Reading side-chain swaps in a minibinder against a bacterial SprT-like domain-containing protein

Target, the SprT-like domain-containing protein: MSHNILITNLANHVFKILKQSKLFFRPMQRQKPVPKSARNFRLAYTNLKTGLICIDILTPRKRQPKKPSAVLRIIAHEIAHHQKPPYKQRFRGRIINRQHYPKFYKQVNKNIEKIKKDSLLGQYFK

Starting binder, 66 residues: QEDDLTDEEVVELLLEANREPGFFVAFPSPAAYERAMRINNRSEESVRLYREFIRIYLRDLGEDDQ

A model of the two together, with the target as the first chain:
């Protein structure tokens, strides 16, 4: 089974167990390794309007298949953005989208715990 | 080549990371990113959960991706 097909099947199973009927998964189309000089890079994003969950399923520099457990944790993280959405906050004279707040991370942990308890998905965490 | 960031540079990275929802990894310094999370979130629990999440993620990348 190809890595893309495997991860897509796992993502769809996560959506099922977390009751996320409006979400859908696509692999991120990054074709080049992340350079060592990069100050930052994005491993995943989600579109709150369309329900897209987009994740880089390969490692940043060597472009090897990520372990299923790593991808599953990222899926849990991106789903949490739909469960605990960003909100606007004034911060140092600017308006920011605060997205990684305490209740968000508590939700990520709840998602991961449900994944670990699932008979199919939990095997990737052993 | 050390990436010693000022507080303002950390804030700029935070603003870039918050442009849209997503999982974001800053490479210049894990400590600087943790400082940005404290500035933004003000929660020790959130910083701890982020640190643990990143630690497991980096482990799962495997030794050869470095």
């Amino acid at each position: 089974m190809s890595h893309n097909i495997l991860i897509t099947n796992l993502a769809n199973h996560v959506f099922k167990i977390l009751k996320q009927s409006k979400l859908f998964f696509r692999p991120m189309q990054r074709q080049k390794p992340v350079p060592k000089s990069a100050r930052n890079f994005r491993l995943a994003y989600t579109n709150l309007k369309t329900g897209l969950i987009c994740i880089d399923i390969l490692t940043p520099r060597k472009r090897q298949p990520k372990k299923p457990s790593a991808v599953l944790r990222i899926i849990a993280h991106e789903i949490a953005h739909h469960q605990k959405p960003p909100y606007k906050q004034r911060f140092r004279g600017r308006i920011i989208n605060r997205q990684h707040y305490p209740k968000f991370y508590k939700q990520v942990n709840k998602n991961i715990e449900k994944i670990k308890k699932d008979s199919l998905l939990g095997q990737y965490f052993k | 080549q050390e990436d010693d960031l000022t507080d303002e540079e950390v804030v700029e990275l935070l603003l870039e990371a918050n442009r849209e929802p997503g999982f974001f990894v800053a490479f210049p310094s894990p400590a600087a990113y943790e400082r940005a999370m404290r500035i933004n979130n003000r929660s020790e629990e959130s910083v701890r959960l982020y640190r643990e999440f990143i630690r497991i993620y980096l482990r799962d990348l495997g030794e050869d991706d470095q």

In the starting model, a short binder strand pairs with the target strand around Phe41 to Ala44. The binder's first two helices meet the target between Phe91 and Gln99, and its third lies against the target helices bearing Ile74 and Tyr105. All structures and changes in binding described here are computed predictions, not measurements.

Variant 1. Is Asp7Ser, in the binder's first helix, an upgrade?

Result: No, it is predicted to be more of a sidegrade. Asp7 only grazes target Arg92 and serine finds no lasting partner, so this charge seems to matter little. The start remains the running best.

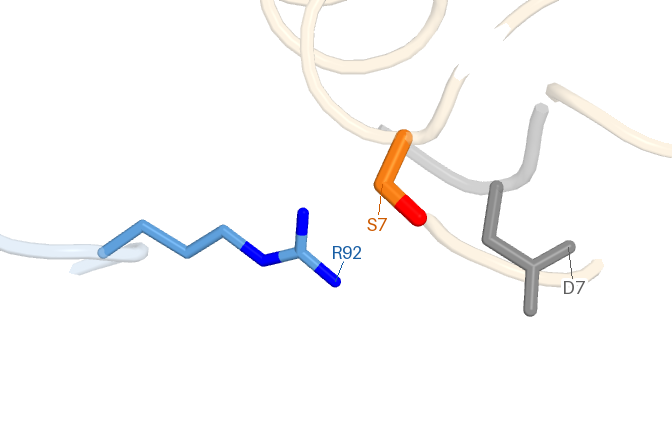
Asp7Ser beside target Arg92, with the old side chain gray, the new one orange and target residues blue. The close-ups each come from a single predicted structure, whose polar contacts are dashed; some don't hold up in repeat predictions, and the text doesn't count them.

Variant 2. How do the loop swaps Pro28Asp and Asp64Trp alter the way the binder recognises the target?

Result: Predicted recognition worsens. Pro28 brushed target Arg39 and Asp64 rested against target Lys62, but the variant cannot be placed reliably. Losing proline's stiffness or an acid beside a lysine could each be responsible.

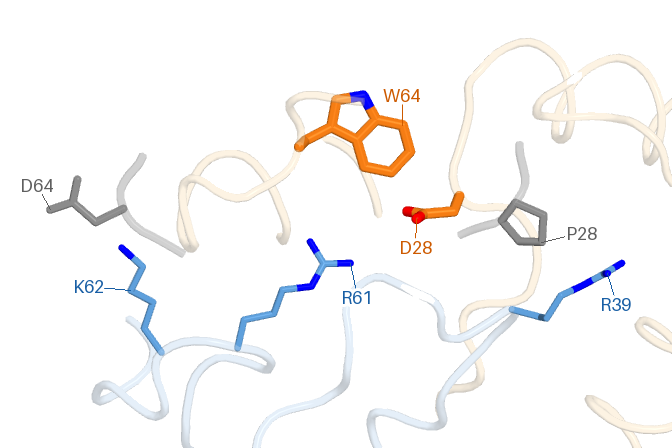
Pro28Asp and Asp64Trp laid onto the earlier pose, near target Arg39, Arg61 and Lys62.

Variant 3. How would Phe23Asn, in the binder's strand, change the interaction with the target?

Result: It likely wouldn't change its predicted strength. Phe23 paired backbones with target Leu43 and Ala44 and packed against Leu43, Ile74 and His77. Asn23 instead hydrogen-bonds to target Arg42, while the backbone bond to target Thr46 passes from binder Pro21 to Gly22. The segment appears to slide, which may offset the lost ring.

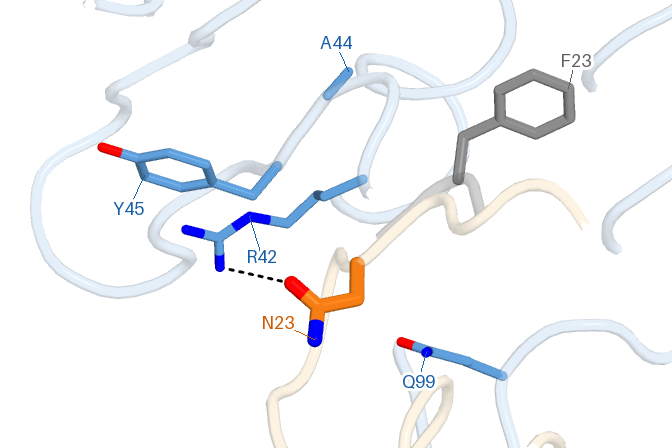
Phe23Asn with the old binder laid onto the new pose, near target Arg42, Ala44, Tyr45 and Gln99.

Variant 4. Is Pro21Gln together with Phe23His an upgrade?

Result: No, it is a predicted downgrade. Pro21, just before the strand, nestled against target Leu48, His81 and Pro86. With both it and Phe23 made polar, no dependable pose emerges, and neither swap can be blamed alone.

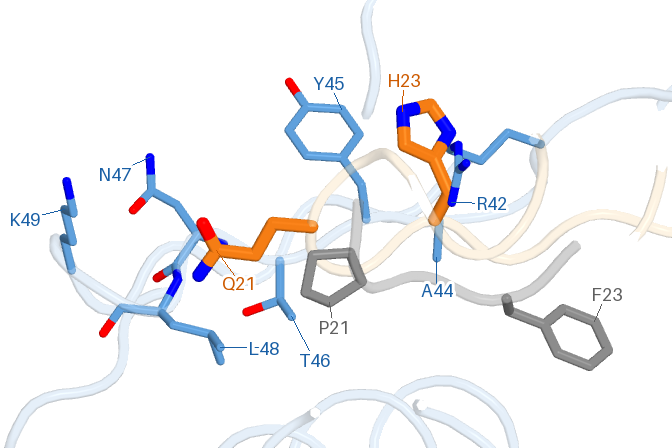
Pro21Gln and Phe23His laid onto the earlier pose, near target Arg42, Tyr45, Thr46 and Leu48.

Variant 5. How does Tyr57Arg, in the third helix, alter recognition?

Result: Modelled recognition worsens. Tyr57 lay against target Leu43, Ala70 and Ile74 and hydrogen-bonded to Lys66. The variant's placement is uncertain, but a positive charge plausibly suits neither that greasy patch nor the lysine.

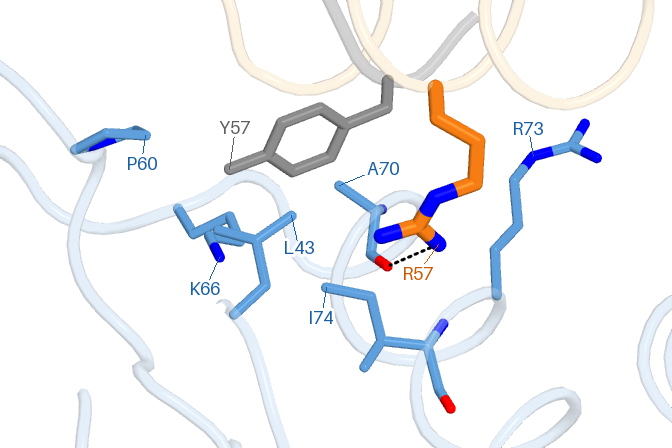
Tyr57Arg among target Leu43, Lys66, Ala70, Arg73 and Ile74.

Variant 6. How would Asn41Gly, in the loop after the second helix, change the interaction?

Result: It is predicted to strengthen it, and this becomes the running best. Asn41 hydrogen-bonded to the backbone of target His100 and Tyr101, whereas glycine merely skims target Phe91 and Arg98. However, binder Glu45 and Leu49 now reach target Pro102. Glycine's backbone freedom may let the third helix settle better.

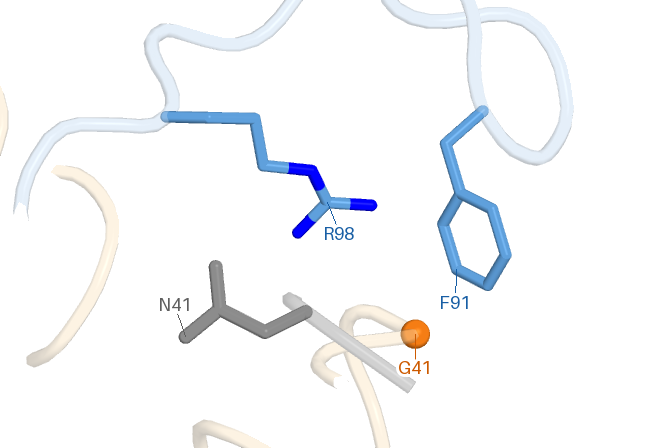
Asn41Gly with the old binder laid onto the new pose, near target Phe91 and Arg98.

Variant 7. Is Glu45Ala, early in the third helix, an upgrade?

Result: No, the prediction is a downgrade. Glu45 leaned on target Pro102, and alanine, probably too short to reach, keeps no steady contact.

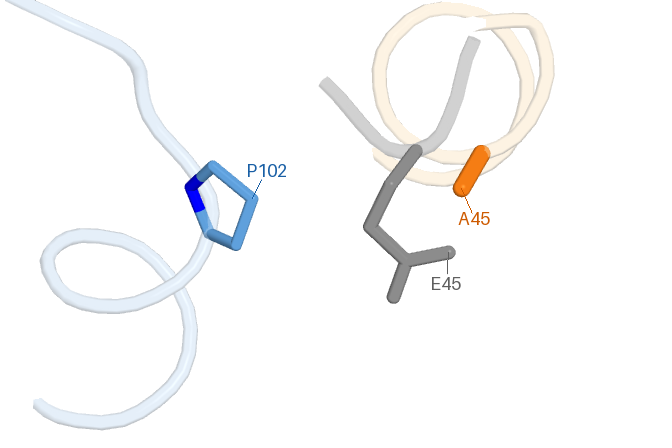
Glu45Ala beside target Pro102.

Variant 8. How does Asn40Leu, at the end of the binder's second helix, alter recognition?

Result: Predicted recognition improves, and the swap joins the running best. Leucine keeps the backbone hydrogen bond to target Arg98 and adds packing against target Phe91, a natural partner for a nonpolar side chain. Binder Glu45 also gains a salt bridge to target Lys106, so some of the benefit may be indirect.

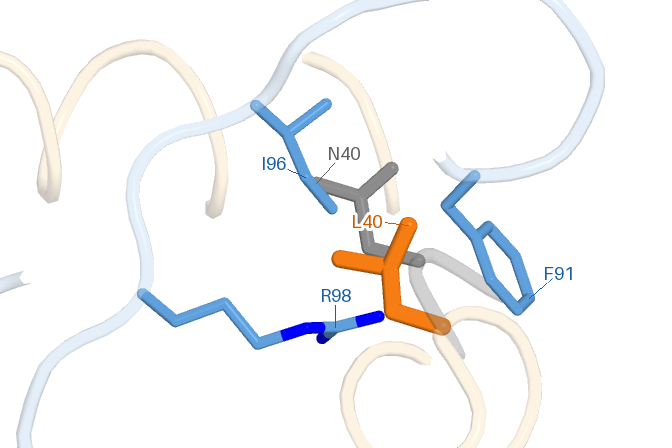
Asn40Leu near target Phe91, Ile96 and Arg98.

Variant 9. How would Tyr57Glu change the interaction?

Result: It is expected to weaken it greatly. Glutamate still touches target Ile74 but loses Leu43 and the hydrogen bond to Lys66. With both charges faring poorly here, the site seems to prefer a large, neutral ring.

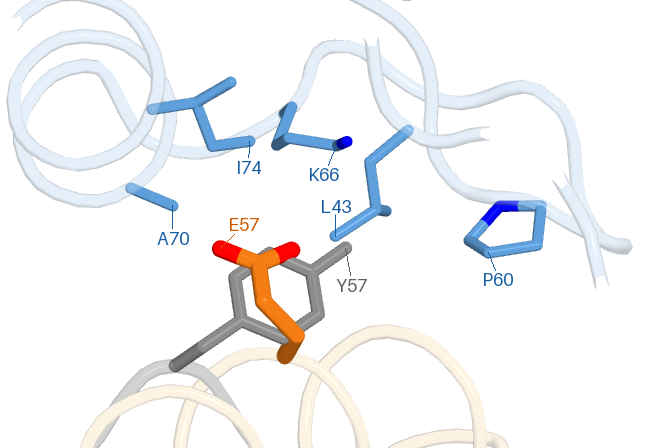
Tyr57Glu among target Leu43, Lys66, Ala70 and Ile74.

Variant 10. Is Phe23Gln together with the binder loop swap Arg42Tyr an upgrade?

Result: Yes, a large predicted upgrade, and both enter the running best. Binder Arg42 sat against target Arg98, positive beside positive. Tyrosine removes that likely repulsion, packs against target Arg98 and His100, and hydrogen-bonds to the backbone of Gln99.

Gln23 trades phenylalanine's packing for a hydrogen bond to target Arg42, and binder Phe24 takes over the backbone pairing with target Leu43. A similar slide with Phe23Asn brought no gain, which hints that the tyrosine matters, but neither swap was tried alone.

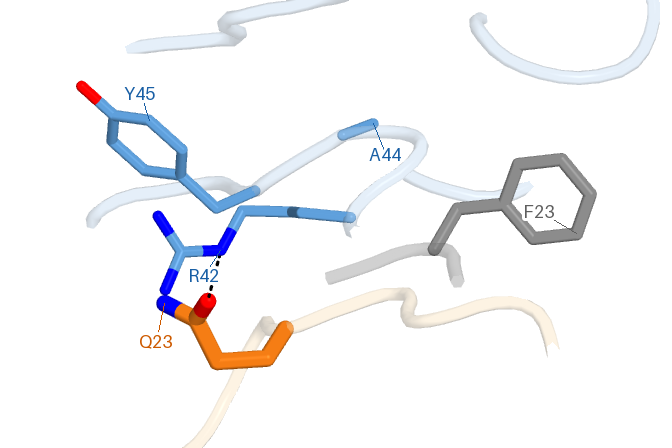
Phe23Gln with the old binder laid onto the new pose, near target Arg42, Ala44 and Tyr45.

Variant 11. How does Phe53Trp, in the third helix, alter recognition?

Result: Computed recognition worsens. Phe53 fits among target Arg73, Ile74, His77, Tyr105, Val108 and Ile112. Tryptophan keeps the first four but loses Val108 and Ile112, suggesting that the larger ring cannot sit as deeply.

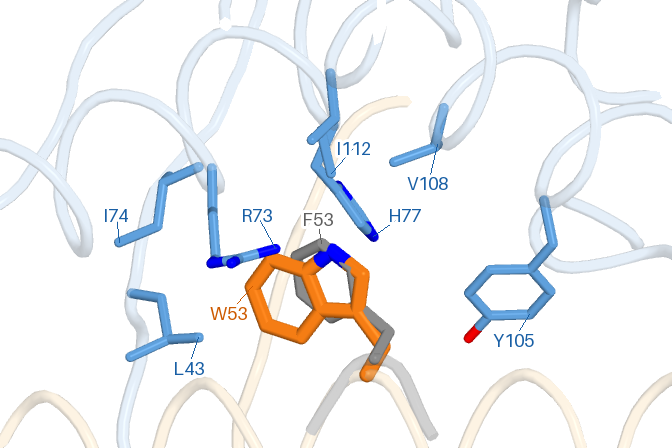
Phe53Trp among target Arg73, Ile74, His77, Tyr105, Val108 and Ile112.

Variant 12. How would Glu20Leu, in a loop, and Ser46Asp, in the third helix, change the interaction?

Result: They are predicted to weaken it sharply. Position 20 stays at the fringe of target Asn97 and Gln99, and position 46 stays against target Pro102, so the direct contacts do not explain the drop. Binder Tyr33 does lose its hydrogen bond to target His100, and partly burying an aspartate could be costly.

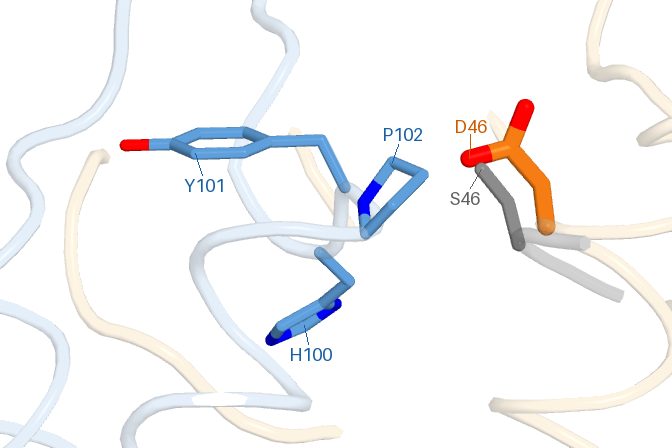
Ser46Asp near target His100, Tyr101 and Pro102.

Variant 13. Is Ile39Tyr, in the second helix, with Glu63Val, in the tail, an upgrade?

Result: No, it is a steep predicted downgrade. Glu63 hydrogen-bonded to target Thr59 and the backbone of Arg61 and Lys62, which valine's side chain cannot do. Position 39 goes from glancing contact to a backbone hydrogen bond with target Arg92, while binder Tyr42 loses target Gln99 and His100. The lost tail anchor is a plausible cause, though either swap may contribute.

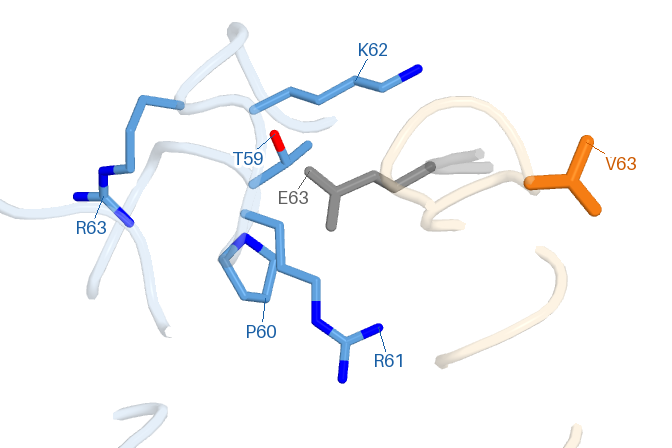
Glu63Val beside the target stretch from Thr59 to Arg63.

Variant 14. How does Glu2Asp, near the binder's N-terminus, alter recognition?

Result: Predicted recognition is essentially unchanged, and the swap is not kept. Neither acid makes lasting contact with the target.

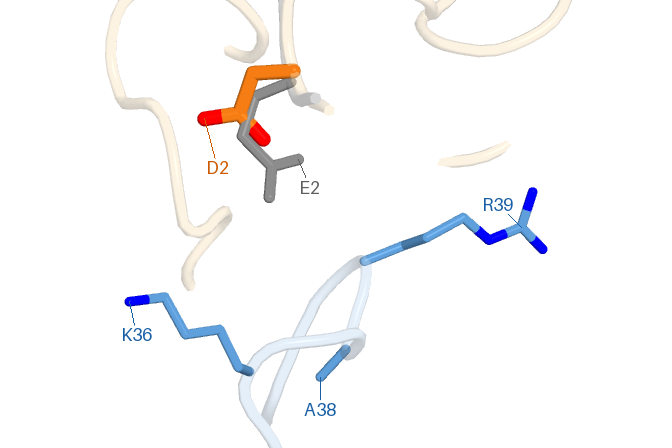
Glu2Asp with target Lys36, Ala38 and Arg39.

Variant 15. How would Tyr42Leu change the interaction?

Result: It would weaken it, according to the model. Leucine still touches target Arg98 but gives up His100 and the hydrogen bond to Gln99. Tyrosine therefore seems to offer more than the absence of a positive charge.

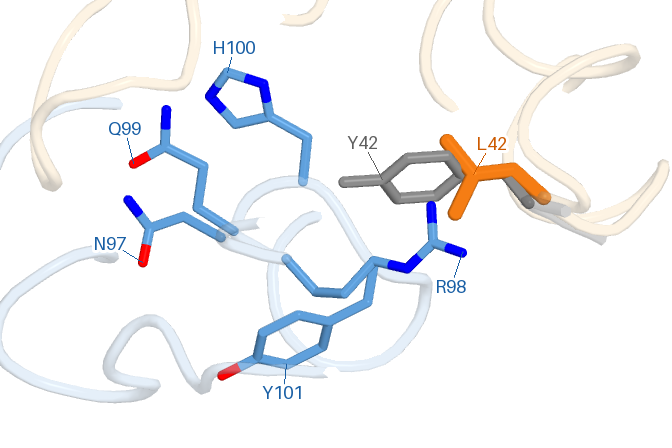
Tyr42Leu near target Arg98, Gln99 and His100.

Variant 16. Is Gln23Tyr an upgrade?

Result: No, it is a computed downgrade. Tyrosine lies against target Arg42 and Tyr45 but loses glutamine's hydrogen bond to Arg42. In the shifted strand, that bond appears more useful than extra bulk.

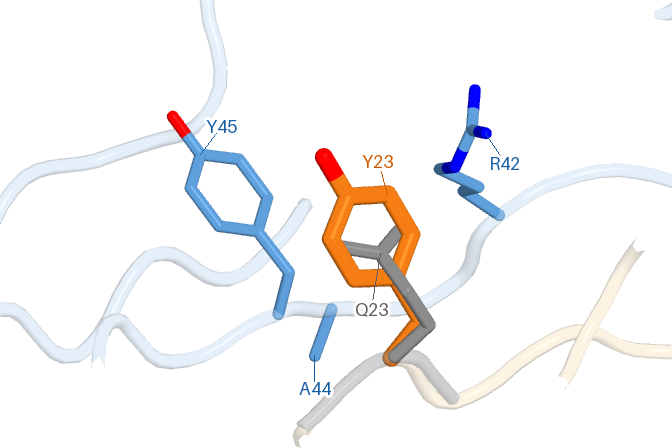
Gln23Tyr near target Arg42, Ala44 and Tyr45.

Variant 17. How does Leu40Pro alter recognition?

Result: Predicted recognition worsens greatly. Proline touches target Phe91, but the backbone hydrogen bond to target Arg98 disappears, as do the bonds from binder Gln23 and Tyr33 to the target. Lacking an amide hydrogen, proline probably distorts the end of the helix.

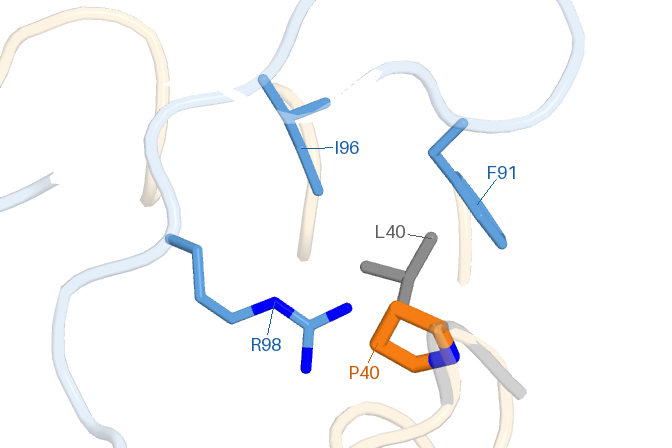
Leu40Pro near target Phe91, Ile96 and Arg98.

The best design overall is variant 10, which carries Phe23Gln, Asn40Leu, Asn41Gly and Arg42Tyr and is predicted to bind far better than the start.

Its sequence: QEDDLTDEEVVELLLEANREPGQFVAFPSPAAYERAMRILGYSEESVRLYREFIRIYLRDLGEDDQ

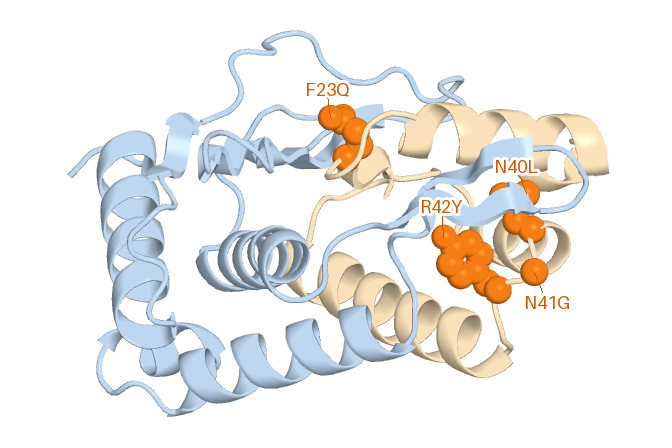
The final complex, with the target pale blue, the binder pale orange and side chains that differ from the start as orange spheres.

The predictions favor a binder that pairs a strand with the target's and sets aromatic rings against the neighbouring helices. Binder Phe24 covers target Leu43, Ile74 and His77, Phe53 reaches target Val108 and Ile112, and Tyr57 combines nonpolar packing with a hydrogen bond to target Lys66. Around this core they favor an amide at binder position 23, leucine at 40, flexible glycine at 41, tyrosine at 42 against target Arg98 and His100, and glutamates at 45 and 63 facing target Lys106 and the Thr59 loop.

They disfavor either charge at binder position 57, a larger ring at 53, alanine at 45, leucine at 42, tyrosine at 23 and proline at 40. Aspartate at 46 and valine at 63 also look risky, though each was seen only alongside another swap.